# Minibinder variants against an Rrf2 family regulator

This site on an Rrf2 family transcriptional regulator from Oceanospirillaceae mixes nonpolar side chains with exposed backbone and small hydroxyl groups. A helical binder has to cover the greasy surface while compensating the polar groups for the water it displaces. All structures and effects here come from computational prediction, and none is confirmed by experiment.

Target sequence: MQLTKQTDYAIRVLIYLATAPRSKLCTVAQLASALDISSNNLAKIVNRFAAQGLITTVRGRHGGMMINTDTLDYRMGDLVVSFETDTELARCEQPLCILSTQCRWRQILAASLHHMIEYMNQYRLRDLLHDSDWLEQVLQLAPQPPSDSLQ

Starting binder sequence: SLEAEFAALEREAEVVQEALIKEMAELRRLKRLLRQVGSGAKGEEYERQIRRTERRAHVLIKQLERIMKKMSALQARM

Co-folded model of the target and the binder:
Amino acid sequence: MQLTKQTDYAIRVLIYLATAPRSKLCTVAQLASALDISSNNLAKIVNRFAAQGLITTVRGRHGGMMINTDTLDYRMGDLVVSFETDTELARCEQPLCILSTQCRWRQILAASLHHMIEYMNQYRLRDLLHDSDWLEQVLQLAPQPPSDSLQ
Amino acid sequence: SLEAEFAALEREAEVVQEALIKEMAELRRLKRLLRQVGSGAKGEEYERQIRRTERRAHVLIKQLERIMKKMSALQARM
Repeated sequence: MQLTKQTDYAIRVLIYLATAPRSKLCTVAQLASALDISSNNLAKIVNRFAAQGLITTVRGRHGGMMINTDTLDYRMGDLVVSFETDTELARCEQPLCILSTQCRWRQILAASLHHMIEYMNQYRLRDLLHDSDWLEQVLQLAPQPPSDSLQ
Repeated sequence: SLEAEFAALEREAEVVQEALIKEMAELRRLKRLLRQVGSGAKGEEYERQIRRTERRAHVLIKQLERIMKKMSALQARM
């Protein structure tokens, strides 16, 4: 079982924004380069984050995005549910699916999903950042802008 | 006008960003000094300075967040 690419990309973007220094706004171009995600996919993710109140965006020459401080307290299960457009593990796409009313398999999958979400809800976004030095290395983030390296 | 309000918020955000850059640089300097001295009375002094610097940075971050939200709300009406 796996999450959608959309959810995976969304989580990676949130981790990047949560670890980035708040003194500088992030752009879609910076995210695309750092995470190897297309600008079109990132624009959709960013717009969704703004609509959900997870980030604040400002357009224009000096614009960019910043993660809202309250976002660090969101529970991971709730975030995953919000990013999945359809959280059913098995879906009857036909209007007259004969198995849907008596399908023990669907009931087992629904209960399993519920338990996964309950487990994820024991963690907040901030709990993923407890080792930020490791995350900065993996995400190729600079620990400080190079402007002070000439000192 | 809305443009004038936005420009004022931009200037305010720049002031806060510059202050935050200075606080983050000070935090890095203090953490470097703490690593050099380790534990003891001097180390505790640096830890207190670090905590004060972190509190100032947190205030600036919340201020920047508020300014950014105001700018975003103005852009939605423009």

The 78-residue starting binder is the first lead. On its second helix, M68 lies against target L25, T56, V58 and M66, while K62, E65, S72 and Q75 supply hydrogen bonds. On its first helix, F6 meets target V58, and L20 rests on the target loop at R22 and S23.

Design 1. In the S72D variant, the binder's predicted hold on the target is far weaker. Serine hydrogen-bonds to the backbone of target T57, and with aspartate no reliable complex emerges. A larger, charged group probably fits poorly against this strand.

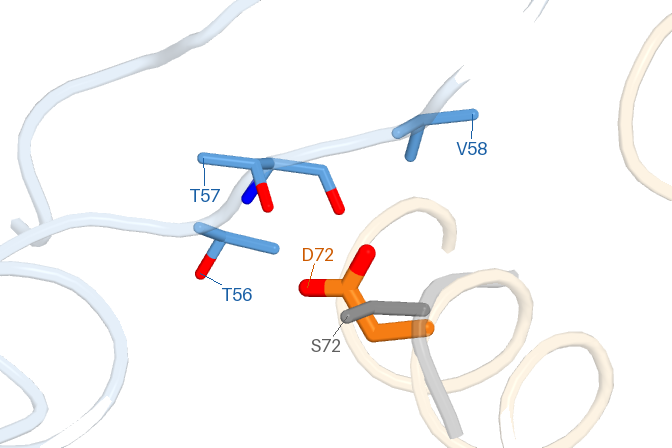
S72D overlaid on the earlier pose near target T56, T57 and V58, with the old side chain gray, the new one orange and target residues blue. Throughout, dashed lines are the polar contacts of just the one model drawn; the discussion ignores those that don't recur across predictions.

Design 2. Introduced into the starting binder, Q75A is a large setback for predicted binding. Glutamine contacts target V58 and R59 and hydrogen-bonds to the R59 backbone. Alanine lacks both its reach and its amide, which may explain why the binder's placement becomes uncertain.

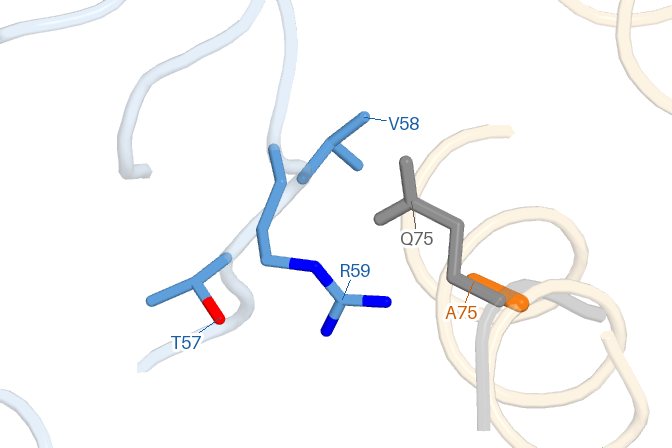
Q75A overlaid on the earlier pose, with target T57, V58 and R59.

Design 3. With I61L/E65K/M68S, the binder is expected to bind far less readily. Originally, I61 touches target R22, E65 hydrogen-bonds to target T69, and M68 covers the nonpolar patch. No dependable pose remains. Lost nonpolar bulk and charge reversal are both plausible causes, but neither is isolated.

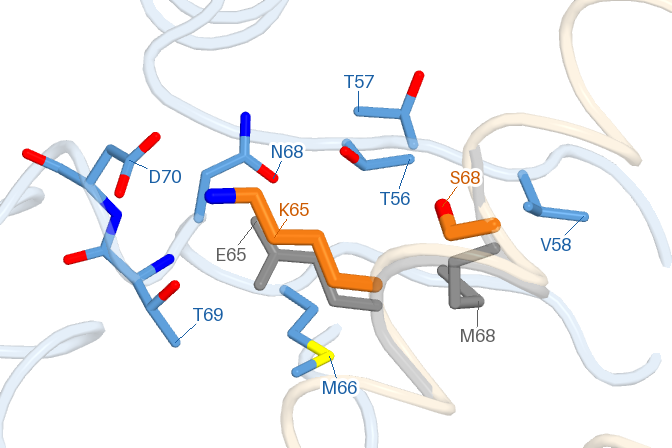
M68S and E65K overlaid on the earlier pose, with target T56, V58, M66, N68 and T69.

Design 4. In the L64R/E65W/K69Q variant, the modelled hold is far weaker. The original residues meet target M66, N68 and T56, respectively, and the variant cannot be placed with confidence. A charge beside methionine or a bulky ring at a hydrogen-bonding position could be responsible.

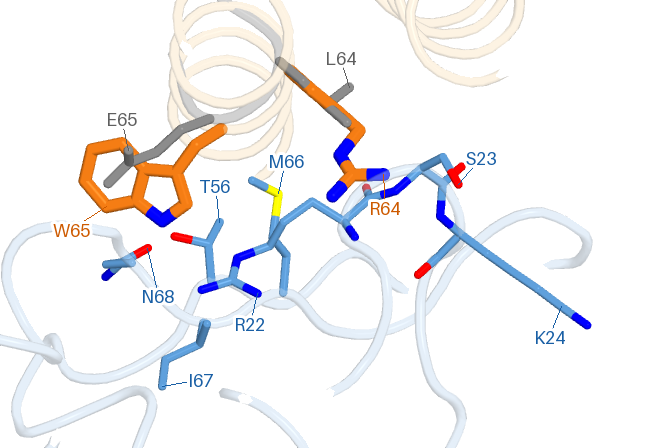
E65W and L64R overlaid on the earlier pose, with target R22, S23, T56, M66 and N68.

Design 5. Q75K is a large setback for computed binding. The glutamine's contacts with target V58 and R59 give way to an uncertain arrangement. Since long lysine and short alanine both fare badly, the neutral amide is probably what suits this position.

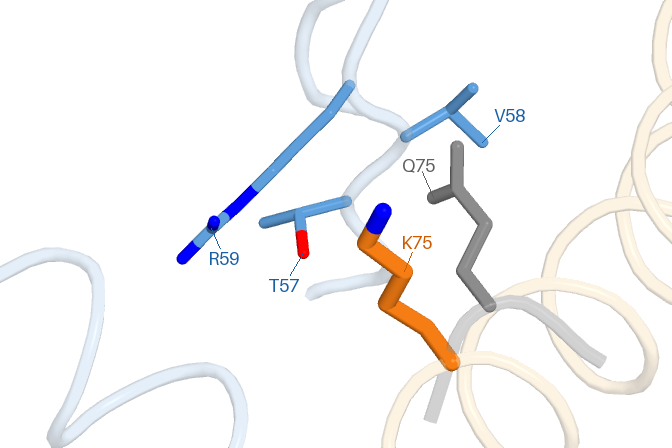
Q75K with target T57, V58 and R59.

Design 6. Carrying R28L/I61N/K69E, the binder is predicted to bind far less readily. R28, on the first helix, has no consistent partner, whereas I61 meets target R22 and K69 meets target T56. Without a trustworthy pose, the loss cannot be traced to any one replacement.

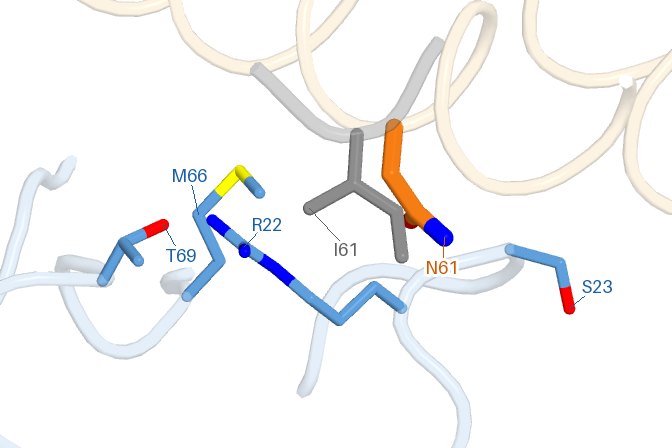
I61N with target R22, S23, M66 and T69.

Design 7. In the E65T/M68N/K69N variant, the predicted hold is far weaker. Shorter polar side chains replace those reaching target T69, the nonpolar patch and T56, and no clear docking results. As in design 3, binder positions 65 and 68 change together, so their contributions remain entangled.

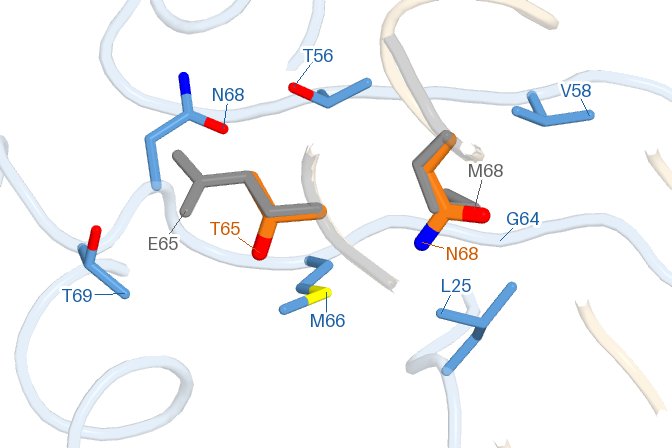
E65T and M68N overlaid on the earlier pose, with target L25, T56, V58, M66, N68 and T69.

Design 8. Introduced together, R28H/M71S/S72L are a large setback for modelled binding. The replacements remove the methionine lying on target V58 and the hydroxyl at target T57, along with an arginine that has no regular contact. Either interface change could account for the unresolved placement.

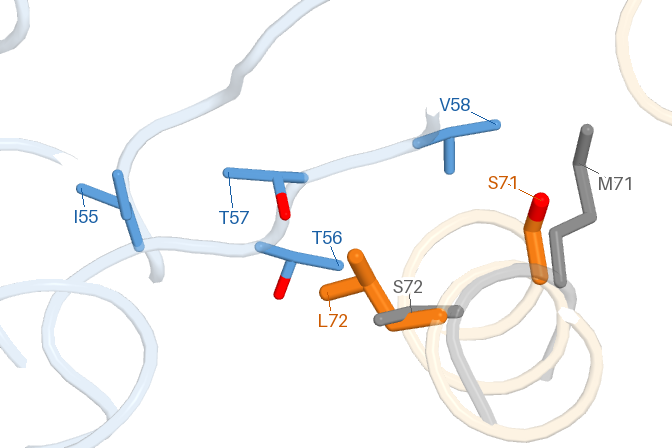
S72L and M71S overlaid on the earlier pose, with target I55, T56, T57 and V58.

Design 9. With S72N, the binder is expected to bind far less readily. Asparagine can form hydrogen bonds, yet no credible pose shows it taking over serine's bond to target T57. Aspartate, leucine and asparagine all exceed serine in size, suggesting limited room. The starting binder remains the current lead.

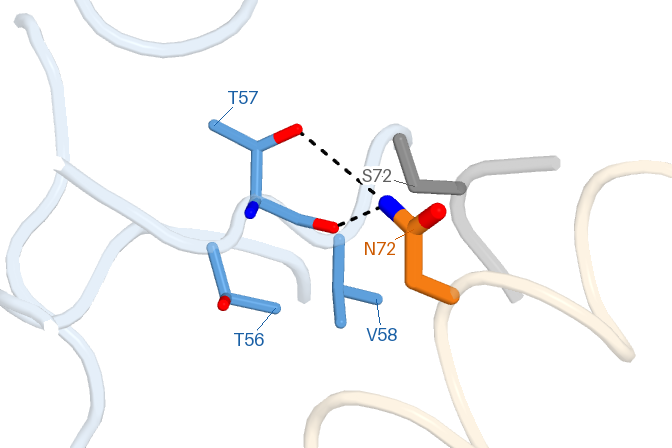
S72N with target T56, T57 and V58.

Design 10. In the I21A variant, the predicted hold is far stronger, making it the current lead. This first-helix position only grazes target S23 before and after. The gains lie nearby, where binder Q17, M24 and R28 now meet target S23, P21 and P143, respectively. Alanine favors helices more than β-branched isoleucine does and may help this helix settle against the target.

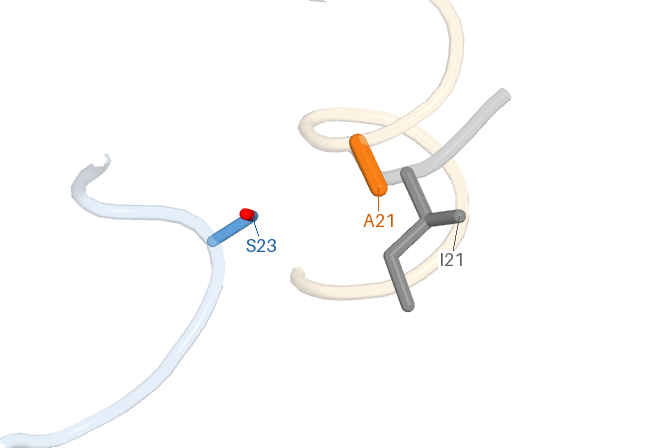
I21A with target S23.

Design 11. Added to the I21A lead, K69H is a setback for predicted binding. Histidine touches target T56 as lysine does. Elsewhere, binder M24 gains contact with target R22, while binder K62 stops packing against target T69. These shifts do not clearly explain the decline.

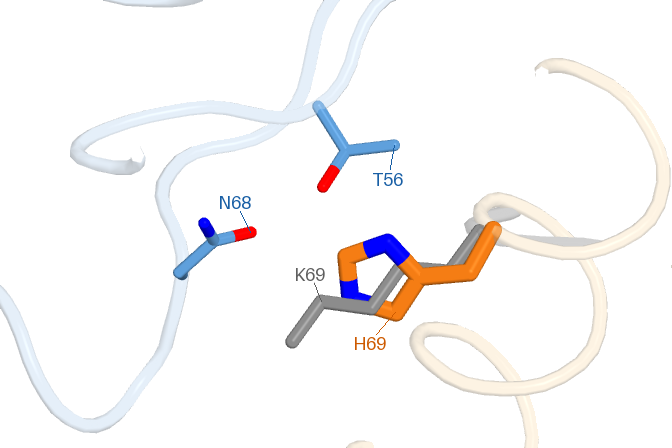
K69H with target T56 and N68.

Design 12. With A21K, the binder is predicted to bind about as before, and alanine stays. Lysine likewise only brushes target S23. Tolerance of so long a side chain suggests that isoleucine's drawback is its branching or lower helix preference rather than its size.

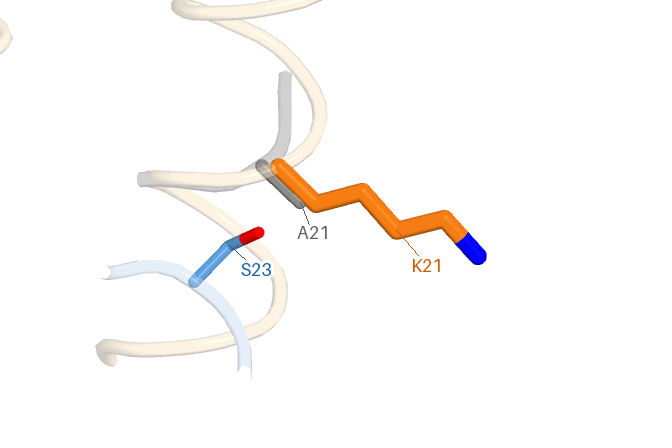
A21K with target S23.

Design 13. In the L20H variant, the computed hold is weaker. Histidine hydrogen-bonds to target S23 but gives up leucine's contact with target R22. Binder I61 and L64 also reach S23, while contacts with target P21 and P143 and the bond from binder K62 to target T69 disappear. The new hydrogen bond apparently does not repay this rearrangement.

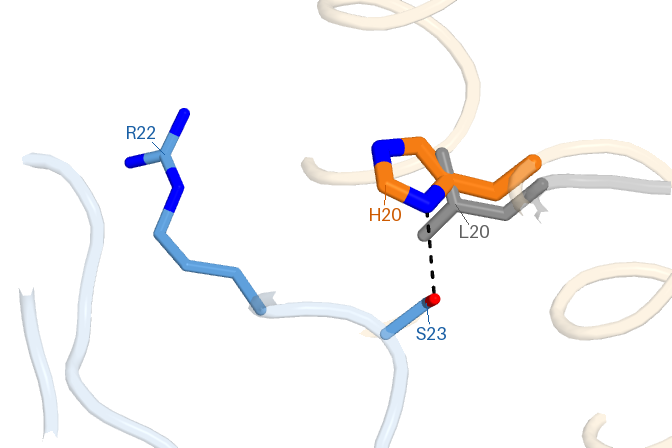
L20H with target R22 and S23.

Design 14. Introduced into the I21A lead, M24E/K62I/K69Y improves predicted binding and is carried forward. E24 keeps methionine's contact with target P21 and adds hydrogen bonds to target S23 and the backbone of R22 and S23. Binder E65 gains a salt bridge to target R22 and packing against T69, while I62 and Y69 only skim target T69 and T56. A carboxylate suits the loop's hydrogen-bond donors, although its effect is not isolated.

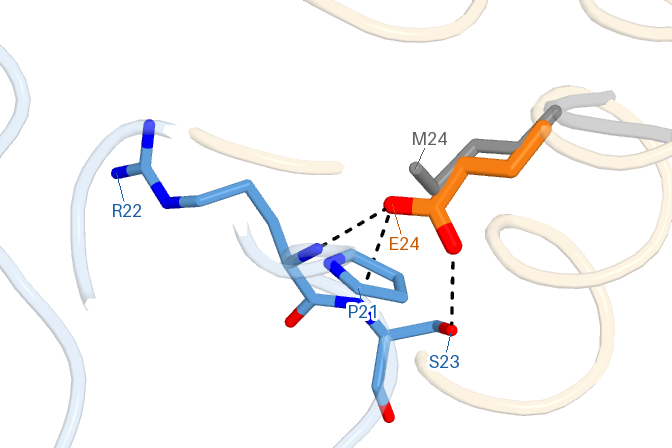
M24E with target P21, R22 and S23.

Design 15. With L20D/E24Q/R35N, the binder is expected to bind less readily than the current lead. D20 hydrogen-bonds to target S23 but leaves R22, Q24 has no lasting contact, and N35 loses arginine's salt bridge to target D133. Any of these losses may outweigh the new contacts made by binder I61 and L64.

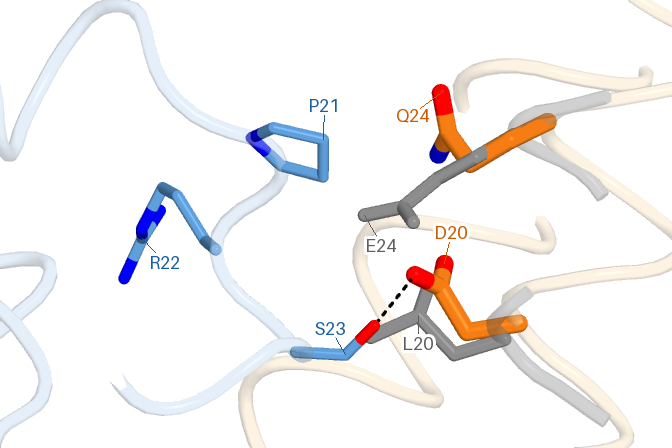
E24Q and L20D with target P21, R22 and S23.

Design 16. In the Y69K variant, the modelled hold is stronger, and this becomes the current lead. Restored lysine lies against target T56, which tyrosine scarcely reaches, and binder I62 settles onto target T69. Binder E65 loses its salt bridge to target R22 and its contact with M66, so neither seems essential. A flexible chain may fit beside T56 better than a ring does.

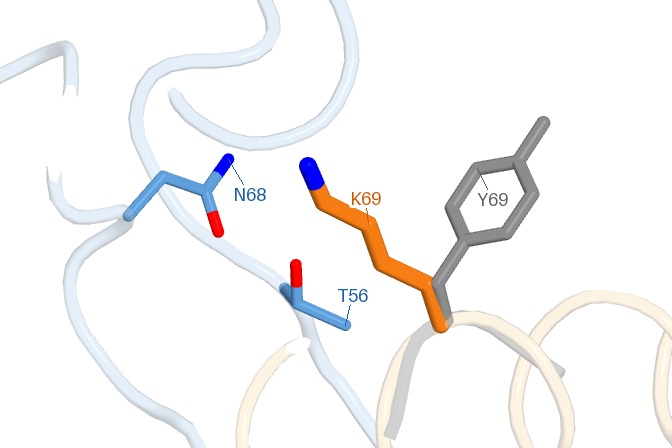
Y69K with target T56 and N68.

Design 17. Introduced into this lead, E65T is a setback for predicted binding. Glutamate hydrogen-bonds to target T69, including its backbone, whereas threonine only grazes target T56, M66 and N68. Binder I62, K69 and Q75 also lose packing. Threonine is probably too short to anchor this stretch of helix.

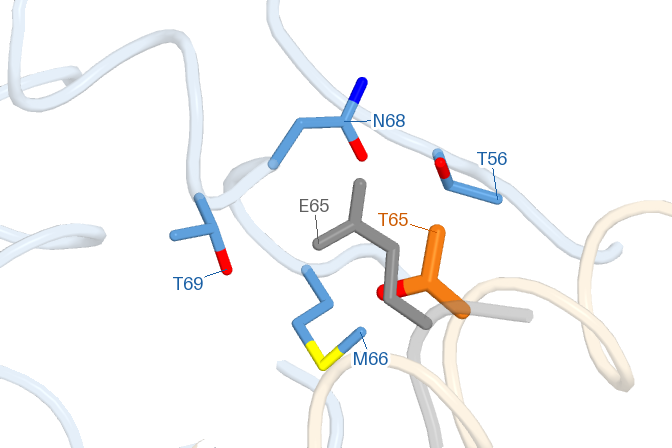
E65T with target T56, M66, N68 and T69.

The best overall is design 16, which carries I21A/M24E/K62I. It ranks far above the start, and its interface is predicted with confidence.

Final binder sequence: SLEAEFAALEREAEVVQEALAKEEAELRRLKRLLRQVGSGAKGEEYERQIRRTERRAHVLIIQLERIMKKMSALQARM

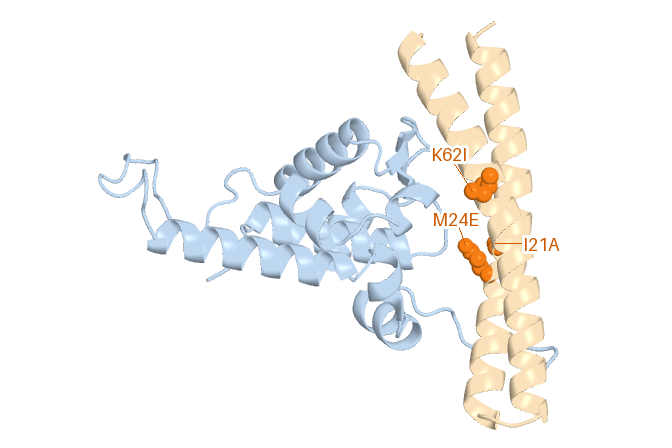
The final complex, with the target pale blue, the binder pale orange and side chains that differ from the start as orange spheres.

The predictions favor nonpolar cover for target L25, V58 and M66, supplied by binder M68 with F6, L64 and M71, although none of these is varied alone. Single replacements give firmer support to the surrounding polar residues: a small serine at 72 for the target T57 backbone, glutamine at 75 for the R59 backbone, and glutamate at 65 for T69. At binder position 69, flexible lysine is preferred to histidine or tyrosine.

On the binder's first helix, the predictions favor leucine at 20 against the target loop and a helix-friendly residue such as alanine or lysine at 21. Glutamate at 24 and arginine at 35 complement that loop and target D133, though the evidence for them, as for I62, comes from combined replacements. The modelled results argue against enlarging binder residue 72, removing the amide at 75, shortening 65, placing isoleucine at 21, or trading leucine's packing at 20 for a hydrogen bond.